Fitting a nanobody to a phosphoribosyltransferase family protein

A surface that mixes charged side chains, small nonpolar ones and exposed backbone poses a chemical problem: a binder must cover the greasy parts while compensating the polar groups for the water they lose. Here that surface belongs to a phosphoribosyltransferase family protein from Alphaproteobacteria, and the binder is a nanobody. All structures and outcomes below come from computational prediction, and real binding may differ.

Target sequence: ALESLYAIPCKTLHAAPLLADWIRAEVEAPLIIGPDVESEQWVAAVAARVGAPHVVLSKQRLGDREVRIGLPDLAAHRGRRTVLIDDIASSGRTLVAAAEALGLQGFAPPVCVVVHAVFGDDALARLQAVAQQIVSTDSIPHPTNAIWLAPLIAGRRP

Starting nanobody: QVQLQESGGGLVQAGGSLRLSCAKSGRTFSNYTMGWFRQAPGKEREFVAAIWWKGGYANYADSVKGRFTILRDKGMNTAYLQMNSLEPEDTAVYYCAANPNGQFAREFFTFWGQGTQVTVSS

Predicted structure:
């Protein structure tokens, strides 16, 4: 029971090196973009291992039921391939909004990297319209799987 | 070896509409962006609109949002710029351009058409 409760948060936290290794191997000149300020430590760890800069999204409440995704001015990073990382995509709406905001600043459609292939409703289709590539770890079997957890499991430390 | 051929330019009265076409031929790219830029006399060439060919995401300059629509026809390998509610300030040579790497920023567009004149009279 304790290992099962412990394993869920540990797998998400420990996936950062595997995500970083994939990004370093597959994405030229990346800019790592995280979902929020609360995840920044995790995003920074991924970015440091990749050897790349990072930023995080912000959310601004516009009304009772509206949230706007904010990006800082990314002019210093022009030409980089943006990589949106998150633990899940869920409905996909935050990642789509981020991809659209990046396009407004001139960036190509991003690569989206999620730890768990959790895609609600039509999230995958929505993301395919705005993202160059969508990849996930094999924590959940899915056509987007490209990052394999076996090295993490074999060398796992609690 | 990419060729871009614009058509559809001409003279139109303010408030009117015009549709530009840009046929792309030659080498095919799997992940490119096609766009429209314009240049009025004495001014720098400026971004108008662009569309990511694979996924269809489109981006617009603020000055044309709500009035212009970029469209793609994958079967004809052609991009269109539907221009509505035209104003004299829209008068310019309009250039089709392509970016083989999917970027939207102006400096990454490396293939250009010859341009087509759009003149909006008051």
């Amino acid at each position: 029971a304790l290992e099962s409760l412990y394993a869920i948060p540990c797998k998400t936290l420990h996936a950062a090196p595997l995500l970083a290794d994939w990004i370093r191997a597959e994405v030229e000149a990346p800019l790592i973009i995280g979902p929020d300020v609360e995840s920044e430590q995790w995003v920074a760890a991924v970015a440091a291992r990749v050897g790349a800069p990072h930023v995080v999204l912000s959310k601004q409440r516009l009304g009772d039921r509206e949230v706007r995704i904010g990006l800082p001015d990314l002019a210093a990073h022009r030409g980089r391939r943006t990589v949106l990382i998150d633990d899940i995509a869920s409905s996909g709406r935050t990642l789509v909004a981020a991809a659209e905001a990046l396009g407004l600043q001139g960036f190509a459609p991003p690569v989206c990297v999620v730890v768990h292939a959790v895609f609600g409703d039509d999230a995958l289709a929505r993301l395919q319209a705005v993202a160059q590539q969508i990849v996930s770890t094999d924590s959940i079997p899915h056509p987007t799987n490209a990052i394999w957890l076996a090295p993490l499991i074999a060398g796992r430390r609690p | 070896q990419v060729q871009l051929q614009e058509s559809g330019g001409g003279l139109v009265q303010a408030g009117g509409s015009l549709r530009l076409s840009c046929a792309k031929s030659g080498r095919t790219f799997s992940n490119y962006t096609m766009g429209w830029f314009r240049q009025a006399p004495g001014k720098e060439r400026e971004f108008v609109a662009a569309i990511w060919w694979k996924g269809g995401y489109a981006n617009y300059a603020d000055s044309v949002k709500g009035r212009f629509t970029i469209l793609r026809d994958k079967g004809m390998n052609t991009a269109y710029l539907q221009m509505n509610s035209l104003e004299p300030e829209d008068t310019a040579v309009y250039y089709c351009a392509a970016n083989p790497n999917g970027q939207f920023a102006r400096e990454f567009f490396t293939f250009w058409g010859q341009g087509t004149q759009v003149t909006v009279s008051s």

Residues are numbered sequentially along each chain, not by an antibody scheme. Each round makes substitutions in the best design so far, initially the starting nanobody. Substituted residues always belong to the binder, whose three binding loops are CDR1, CDR2 and CDR3.

1. Lys54Arg/Tyr57Trp alters CDR2. Lys54 hydrogen-bonds to the backbone of target Gln132, while Tyr57 bonds to the backbone of target Glu100 and lies against Glu100, Gly103 and Val130. The variant is predicted to show stronger binding than the starting design, and both substitutions are carried forward. Arg54 additionally reaches the backbone of target Ala131, and Trp57 bonds to Glu100 while extending over target Leu104. The larger ring plausibly buries more helix surface, though either substitution could supply the gain.

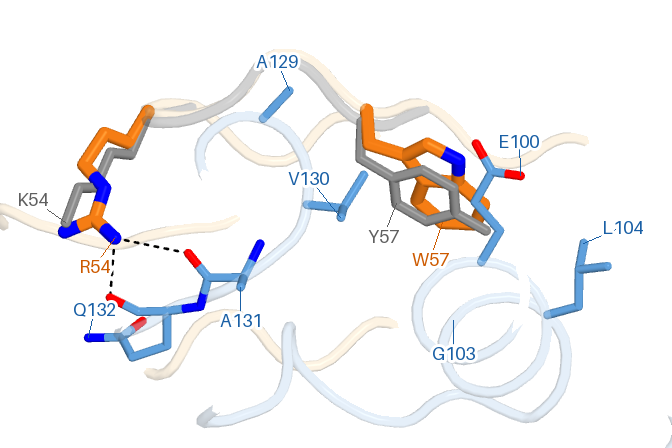
Tyr57Trp and Lys54Arg near target Glu100, Leu104, Val130 and Gln132, with old side chains gray, new ones orange and target residues blue. Only one of the repeated predictions is pictured each time, with dashes for its possible hydrogen bonds; some don't hold up in repeat predictions, and the text doesn't count them.

2. Ala105Trp/Phe108His changes CDR3, where Ala105 shares a backbone-to-backbone hydrogen bond with target Gly106 and Phe108 rests on target Gly79. If the pair is introduced, the predicted verdict for binding is impairment, so it is dropped. The model cannot place this variant reliably. Tryptophan may be too bulky where the backbones meet, or histidine too polar to replace the phenyl ring.

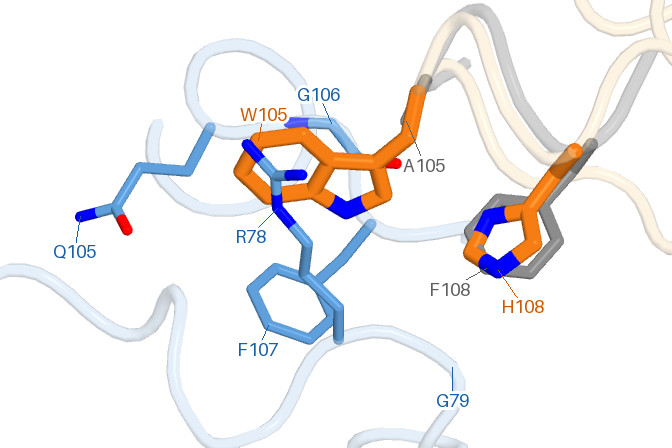
Ala105Trp and Phe108His beside target Arg78, Gly79 and Gly106.

3. Trp57Tyr/Ala105Gly shrinks the ring covering target Glu100, Gly103, Leu104 and Val130, and removes the methyl group beside target Gly106. Set against the best design so far, the variant's predicted binding is far inferior, and it is discarded. No dependable pose emerges. Since the starting design docks with Tyr57, suspicion falls partly on glycine, which could loosen CDR3.

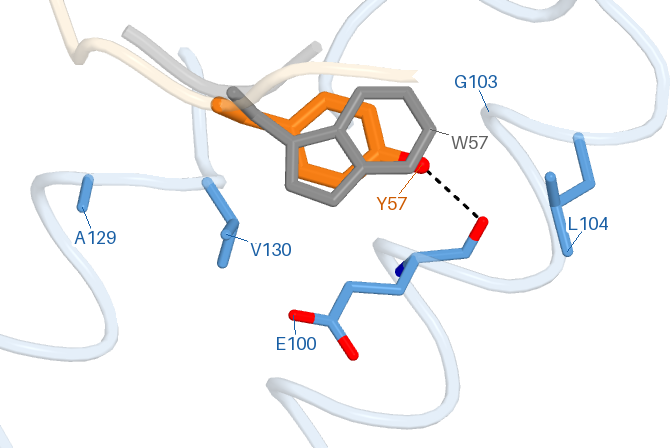
Trp57Tyr beside target Glu100, Gly103, Leu104 and Val130.

4. Gly102Ser/Gln103Met replaces CDR3 residues in light contact with the target: Gly102 with Ala108 and Pro109, and Gln103 with Gly79, Gly106, Phe107 and Ala108. What the pair does in the model is sharply reduce binding, and it is not kept. The docking becomes uncertain. Position 102 may need glycine's small size or backbone freedom, but methionine's share is unknown.

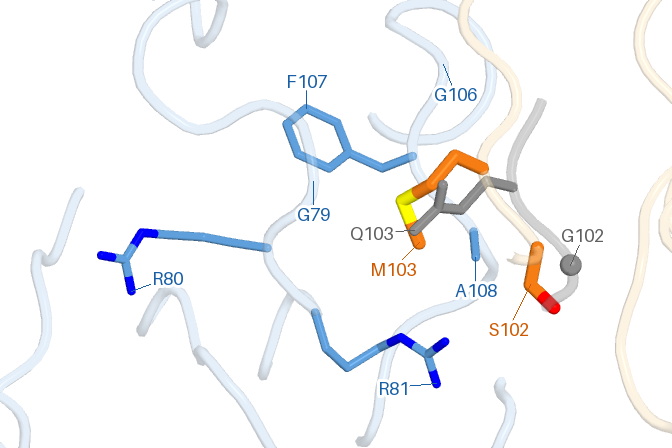
Gln103Met and Gly102Ser near target Gly79, Gly106, Phe107 and Ala108.

5. Arg106Glu/Glu107Asp reverses one CDR3 charge and shortens its neighbor. Binder Arg106 has no lasting target contact, whereas Glu107 forms a salt bridge with target Arg78. The pair probably improves binding, according to the prediction, and both are retained. Asp107 keeps the bridge, Glu106 also lacks a steady partner, and binder Ala105 loses some contact with target Gly106. These contacts do not explain the gain, although a more negative loop may suit the target's Arg78, Arg80 and Arg81.

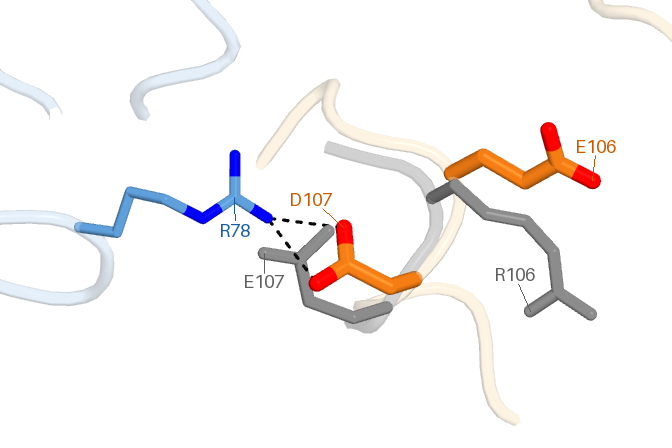
Glu107Asp and Arg106Glu with target Arg78.

6. Gly55Asp/Asn59Thr falls in CDR2, where Gly55 grazes target Gln128 and Ala129, and Asn59 brushes target Gly103 and Leu104. For this pair, the computed binding verdict is strongly unfavorable, and it is set aside. With no trustworthy pose, the cause is conjecture: aspartate may crowd the target helix or strain a turn that relies on glycine.

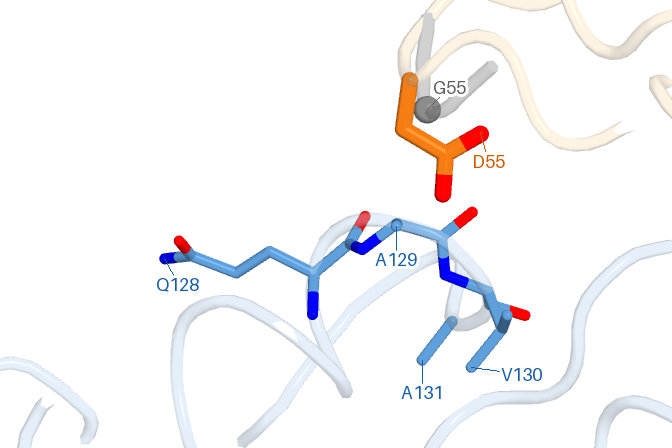
Gly55Asp, laid onto the earlier design's pose, near target Gln128 and Ala129.

7. Arg54Leu/Phe108Tyr replaces the arginine that bonds to the backbone of target Gln132 and adds a hydroxyl to the ring on target Gly79. The variant is expected to show much weaker binding than the best design so far, which stands. Tyr108 hydrogen-bonds to the Gly79 backbone, but Leu54 holds no steady contact. Leucine's side chain cannot donate a hydrogen bond, a likely cost, though tyrosine may contribute too.

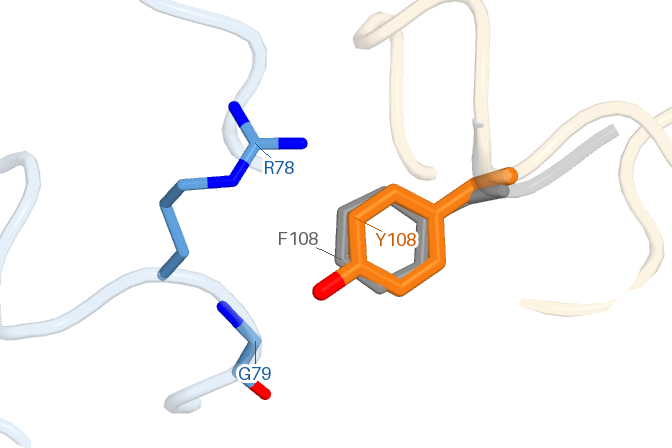
Phe108Tyr beside target Arg78 and Gly79.

8. Trp52Phe/Arg54Lys changes the CDR2 ring lying across target Pro109 and Ala129 through Gln132, along with the donor to the Gln132 backbone. If these are introduced, the modelled verdict for binding is improvement, and both go forward. Phe52 gives up Gln132 but covers the rest, and Lys54 keeps the hydrogen bond. Binder Trp57 gains a backbone-to-backbone bond with target Ala129, and binder Phe104 reaches target Pro109. A smaller ring may let both loops settle closer.

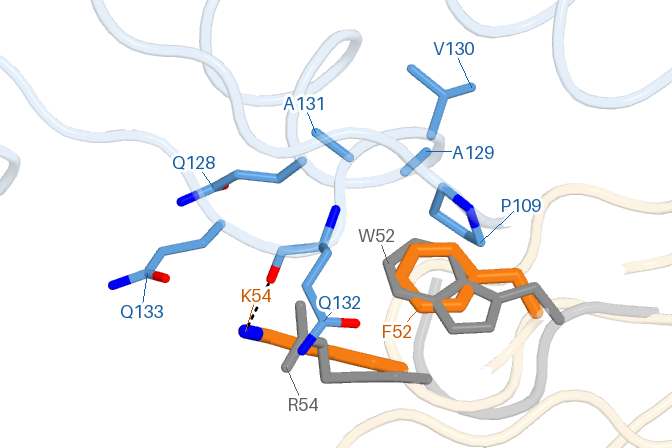
Trp52Phe and Arg54Lys near target Pro109, Ala129, Val130, Ala131 and Gln132.

9. Asn99Ser/Gln103Tyr alters CDR3, where Asn99 has no regular partner and Gln103 leans on target Ala108. Compared with the best design so far, the variant's predicted binding is superior, and it takes over. Ser99 makes no steady contact either, but Tyr103 spreads across target Gly79, Gly106, Phe107 and Ala108 and hydrogen-bonds to the backbone of Gly79 and Arg80. A flat ring with a polar tip seems suited to these glycine-bearing loops, though serine could help indirectly.

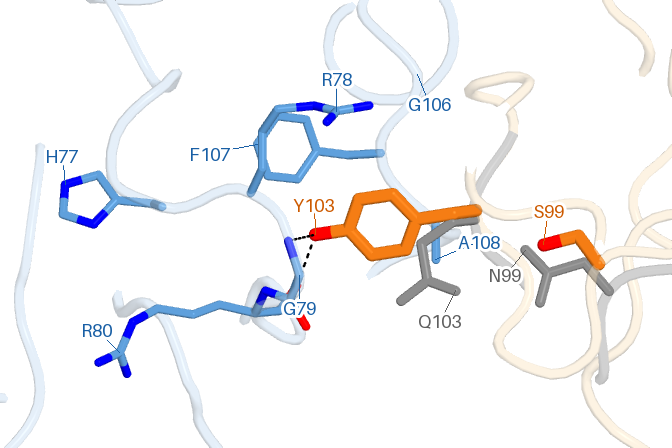
Gln103Tyr and Asn99Ser near target Gly79, Arg80, Gly106, Phe107 and Ala108.

10. Phe104Met/Asp107Tyr replaces a residue that pairs backbones with target Gly106 and touches Pro109, plus the acid bridging to target Arg78. What this does, in the prediction, is greatly reduce binding, so neither substitution stays. The binder has no well-defined placement. Losing the charge pair, the rigid ring or both could be responsible.

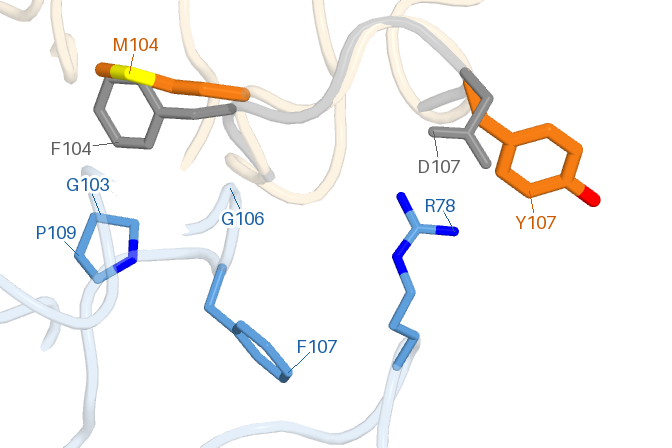
Phe104Met and Asp107Tyr, laid onto the earlier design's pose, near target Arg78, Gly106 and Pro109.

11. Phe52Trp/Trp57Leu enlarges the ring on target Pro109 and Ala129 through Ala131, and removes the one spanning target Glu100, Gly103, Leu104 and Val130. The model indicates that this probably impairs binding, and it is dropped. Trp52 regains target Gln132, and binder Asn59 bonds to the backbone of target Gly103. Leu57, however, touches only Glu100 and Val130, and its position's bonds to Glu100 and Ala129 vanish. Those losses plausibly outweigh the additions.

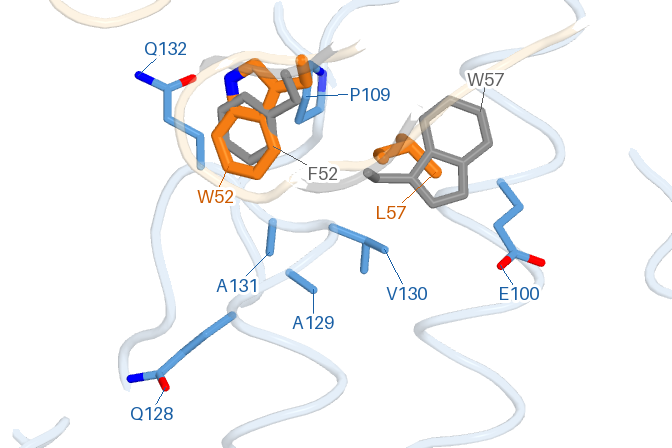
Phe52Trp and Trp57Leu near target Glu100, Pro109, Val130 and Gln132.

12. Asn101Phe/Gly102Ile puts large nonpolar side chains into CDR3. Asn101 bonds through its backbone to target Arg81, and Gly102 skims target Ala108 and Pro109. Looking at this pair, the predicted binding verdict is very unfavorable, and it goes no further. The pose is unresolved. As in round 4, a side chain at 102 may crowd or distort the loop, but neither round isolates it.

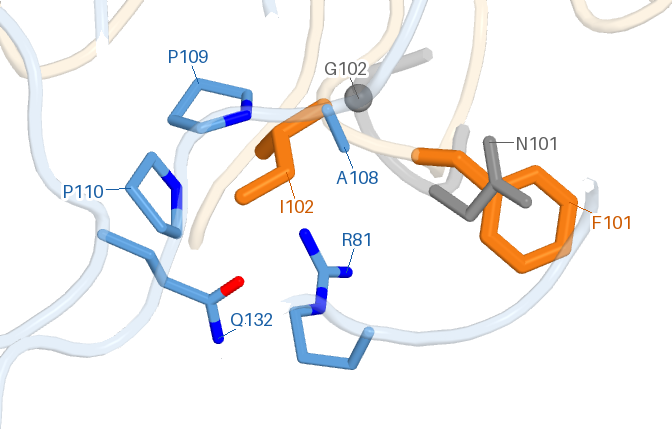
Gly102Ile and Asn101Phe, laid onto the earlier design's pose, near target Arg81, Ala108 and Pro109.

13. Gly55Asn/Trp57Arg changes the glycine near target Gln128 and Ala129 and the tryptophan bonded to target Glu100 and Ala129. The variant is predicted to show far weaker binding than the best design so far, and is abandoned. The model settles on no clear arrangement. Arginine could in principle pair with Glu100, but may cover Leu104 and Val130 poorly, and the loss of glycine is another suspect.

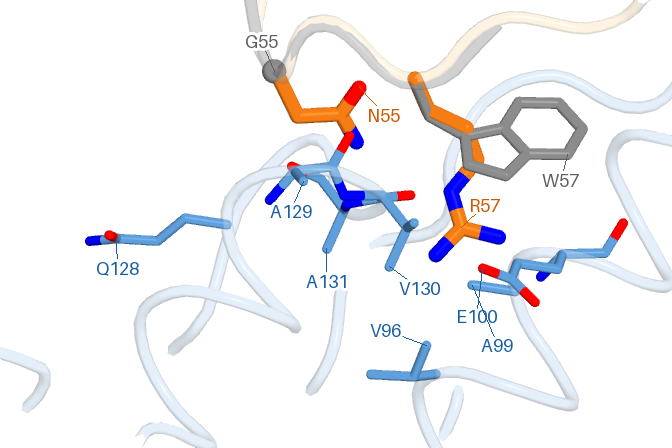
Trp57Arg and Gly55Asn, laid onto the earlier design's pose, near target Glu100, Gln128, Ala129 and Val130.

14. Phe52Trp/Tyr103Trp enlarges the ring beside target Pro109 and Val130 and the ring bonded to the backbone of target Gly79 and Arg80. If both are introduced, the expected verdict for binding is impairment, so the earlier residues remain. Trp52 again reaches target Gln132. Trp103 covers the same patch as tyrosine plus target Arg78, but without the hydrogen bonds, and binder Asn101 loses its bond to target Arg81. Extra surface apparently does not repay the lost polar contacts.

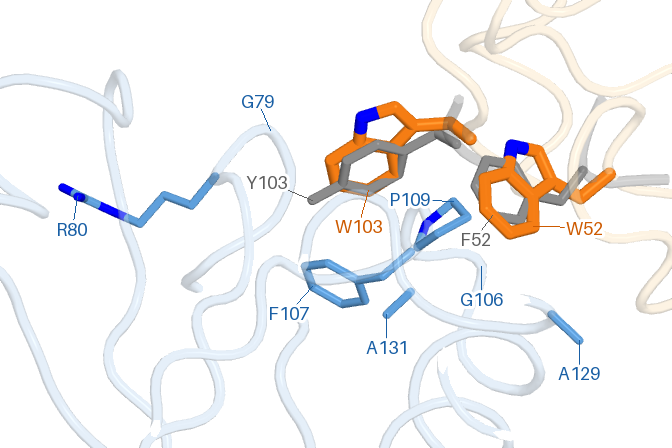
Tyr103Trp and Phe52Trp near target Gly79, Arg80, Phe107, Pro109 and Ala131.

15. Gly55Arg/Tyr103Leu adds a long side chain near target Gln128 and Ala129 and removes the ring and hydroxyl facing target Gly79 and Arg80. Weighed against the best design so far, its computed binding is far inferior, and it is not adopted. No convincing pose is found. Leucine cannot reproduce tyrosine's hydrogen bonds, and arginine, like aspartate and asparagine, may not fit at 55.

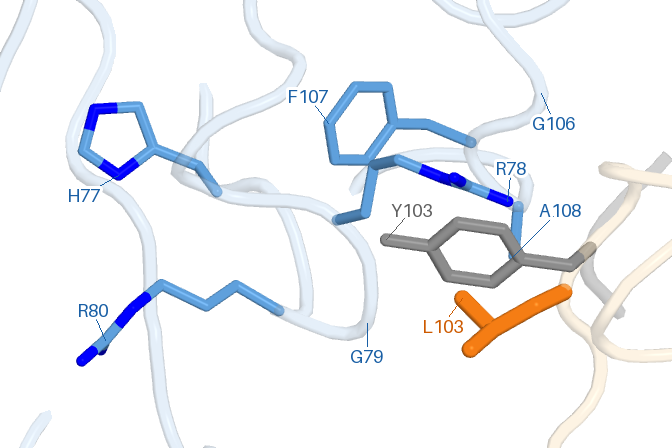
Tyr103Leu near target Gly79, Arg80, Gly106, Phe107 and Ala108.

16. Asn59His/Asn101Ser replaces one asparagine in slight contact with target Gly103 and Leu104, and another whose backbone bonds to target Arg81. What the pair is predicted to do is reduce binding substantially, and it is left out. His59 lies against Leu104 and Ser101 keeps the Arg81 bond, while binder Asn31 in CDR1 loses contact with target Gln132. These small shifts do not explain so large a drop.

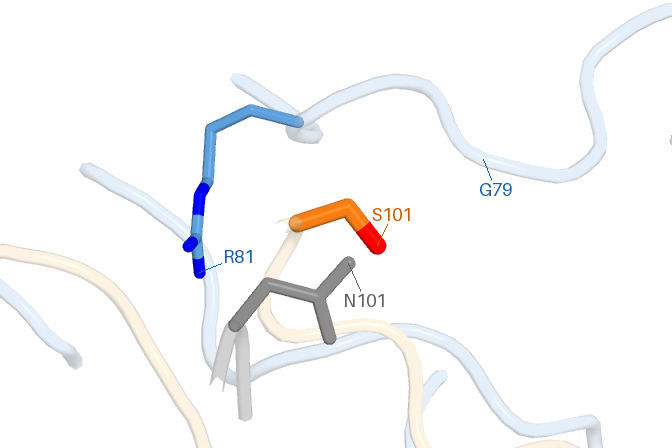
Asn101Ser near target Gly79 and Arg81.

The overall best design comes from round 9 and carries Trp52Phe/Tyr57Trp/Asn99Ser/Gln103Tyr/Arg106Glu/Glu107Asp. Its interface is modelled with confidence, and its predicted binding is far better than that of the starting nanobody.

Final nanobody: QVQLQESGGGLVQAGGSLRLSCAKSGRTFSNYTMGWFRQAPGKEREFVAAIFWKGGWANYADSVKGRFTILRDKGMNTAYLQMNSLEPEDTAVYYCAASPNGYFAEDFFTFWGQGTQVTVSS

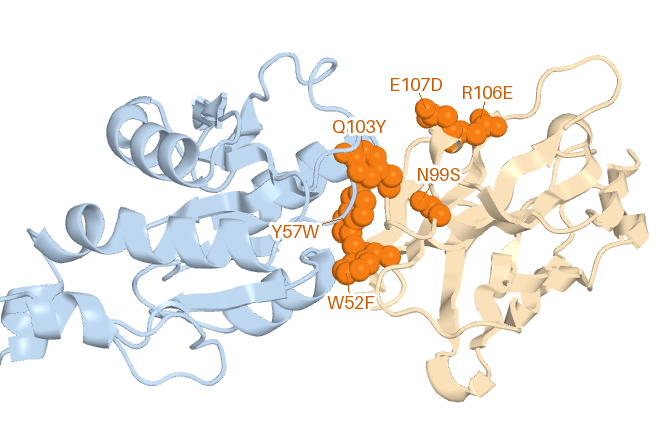
The whole final complex, with the target pale blue, the binder pale orange and side chains that differ from the start shown as orange spheres.

The predictions favor aromatic rings fitted to the target's small residues, with hydrogen bonds to its exposed backbone. In CDR2, that means phenylalanine at 52 over target Pro109 and Ala129 through Ala131, tryptophan at 57 across target Glu100, Leu104 and Val130, and a donor such as lysine or arginine at 54 for the Gln132 backbone. In CDR3, they favor tyrosine at 103 for target Gly79 and Arg80, and an acid at 107 for target Arg78, with another acid beside it at 106. Binder Phe104 and Ala105 pair with the backbone of target Gly106, Asn101 holds target Arg81, and Phe108 covers target Gly79.

The same predictions argue against replacing binder Gly55 or Gly102, moving away from alanine at 105 or asparagine at 59, removing the charge at 107, or putting leucine at 54, 57 or 103. Larger rings at 52 and 103 are also disfavored, despite touching more of the target. Because every round changes two residues, these preferences remain inferences from pairs.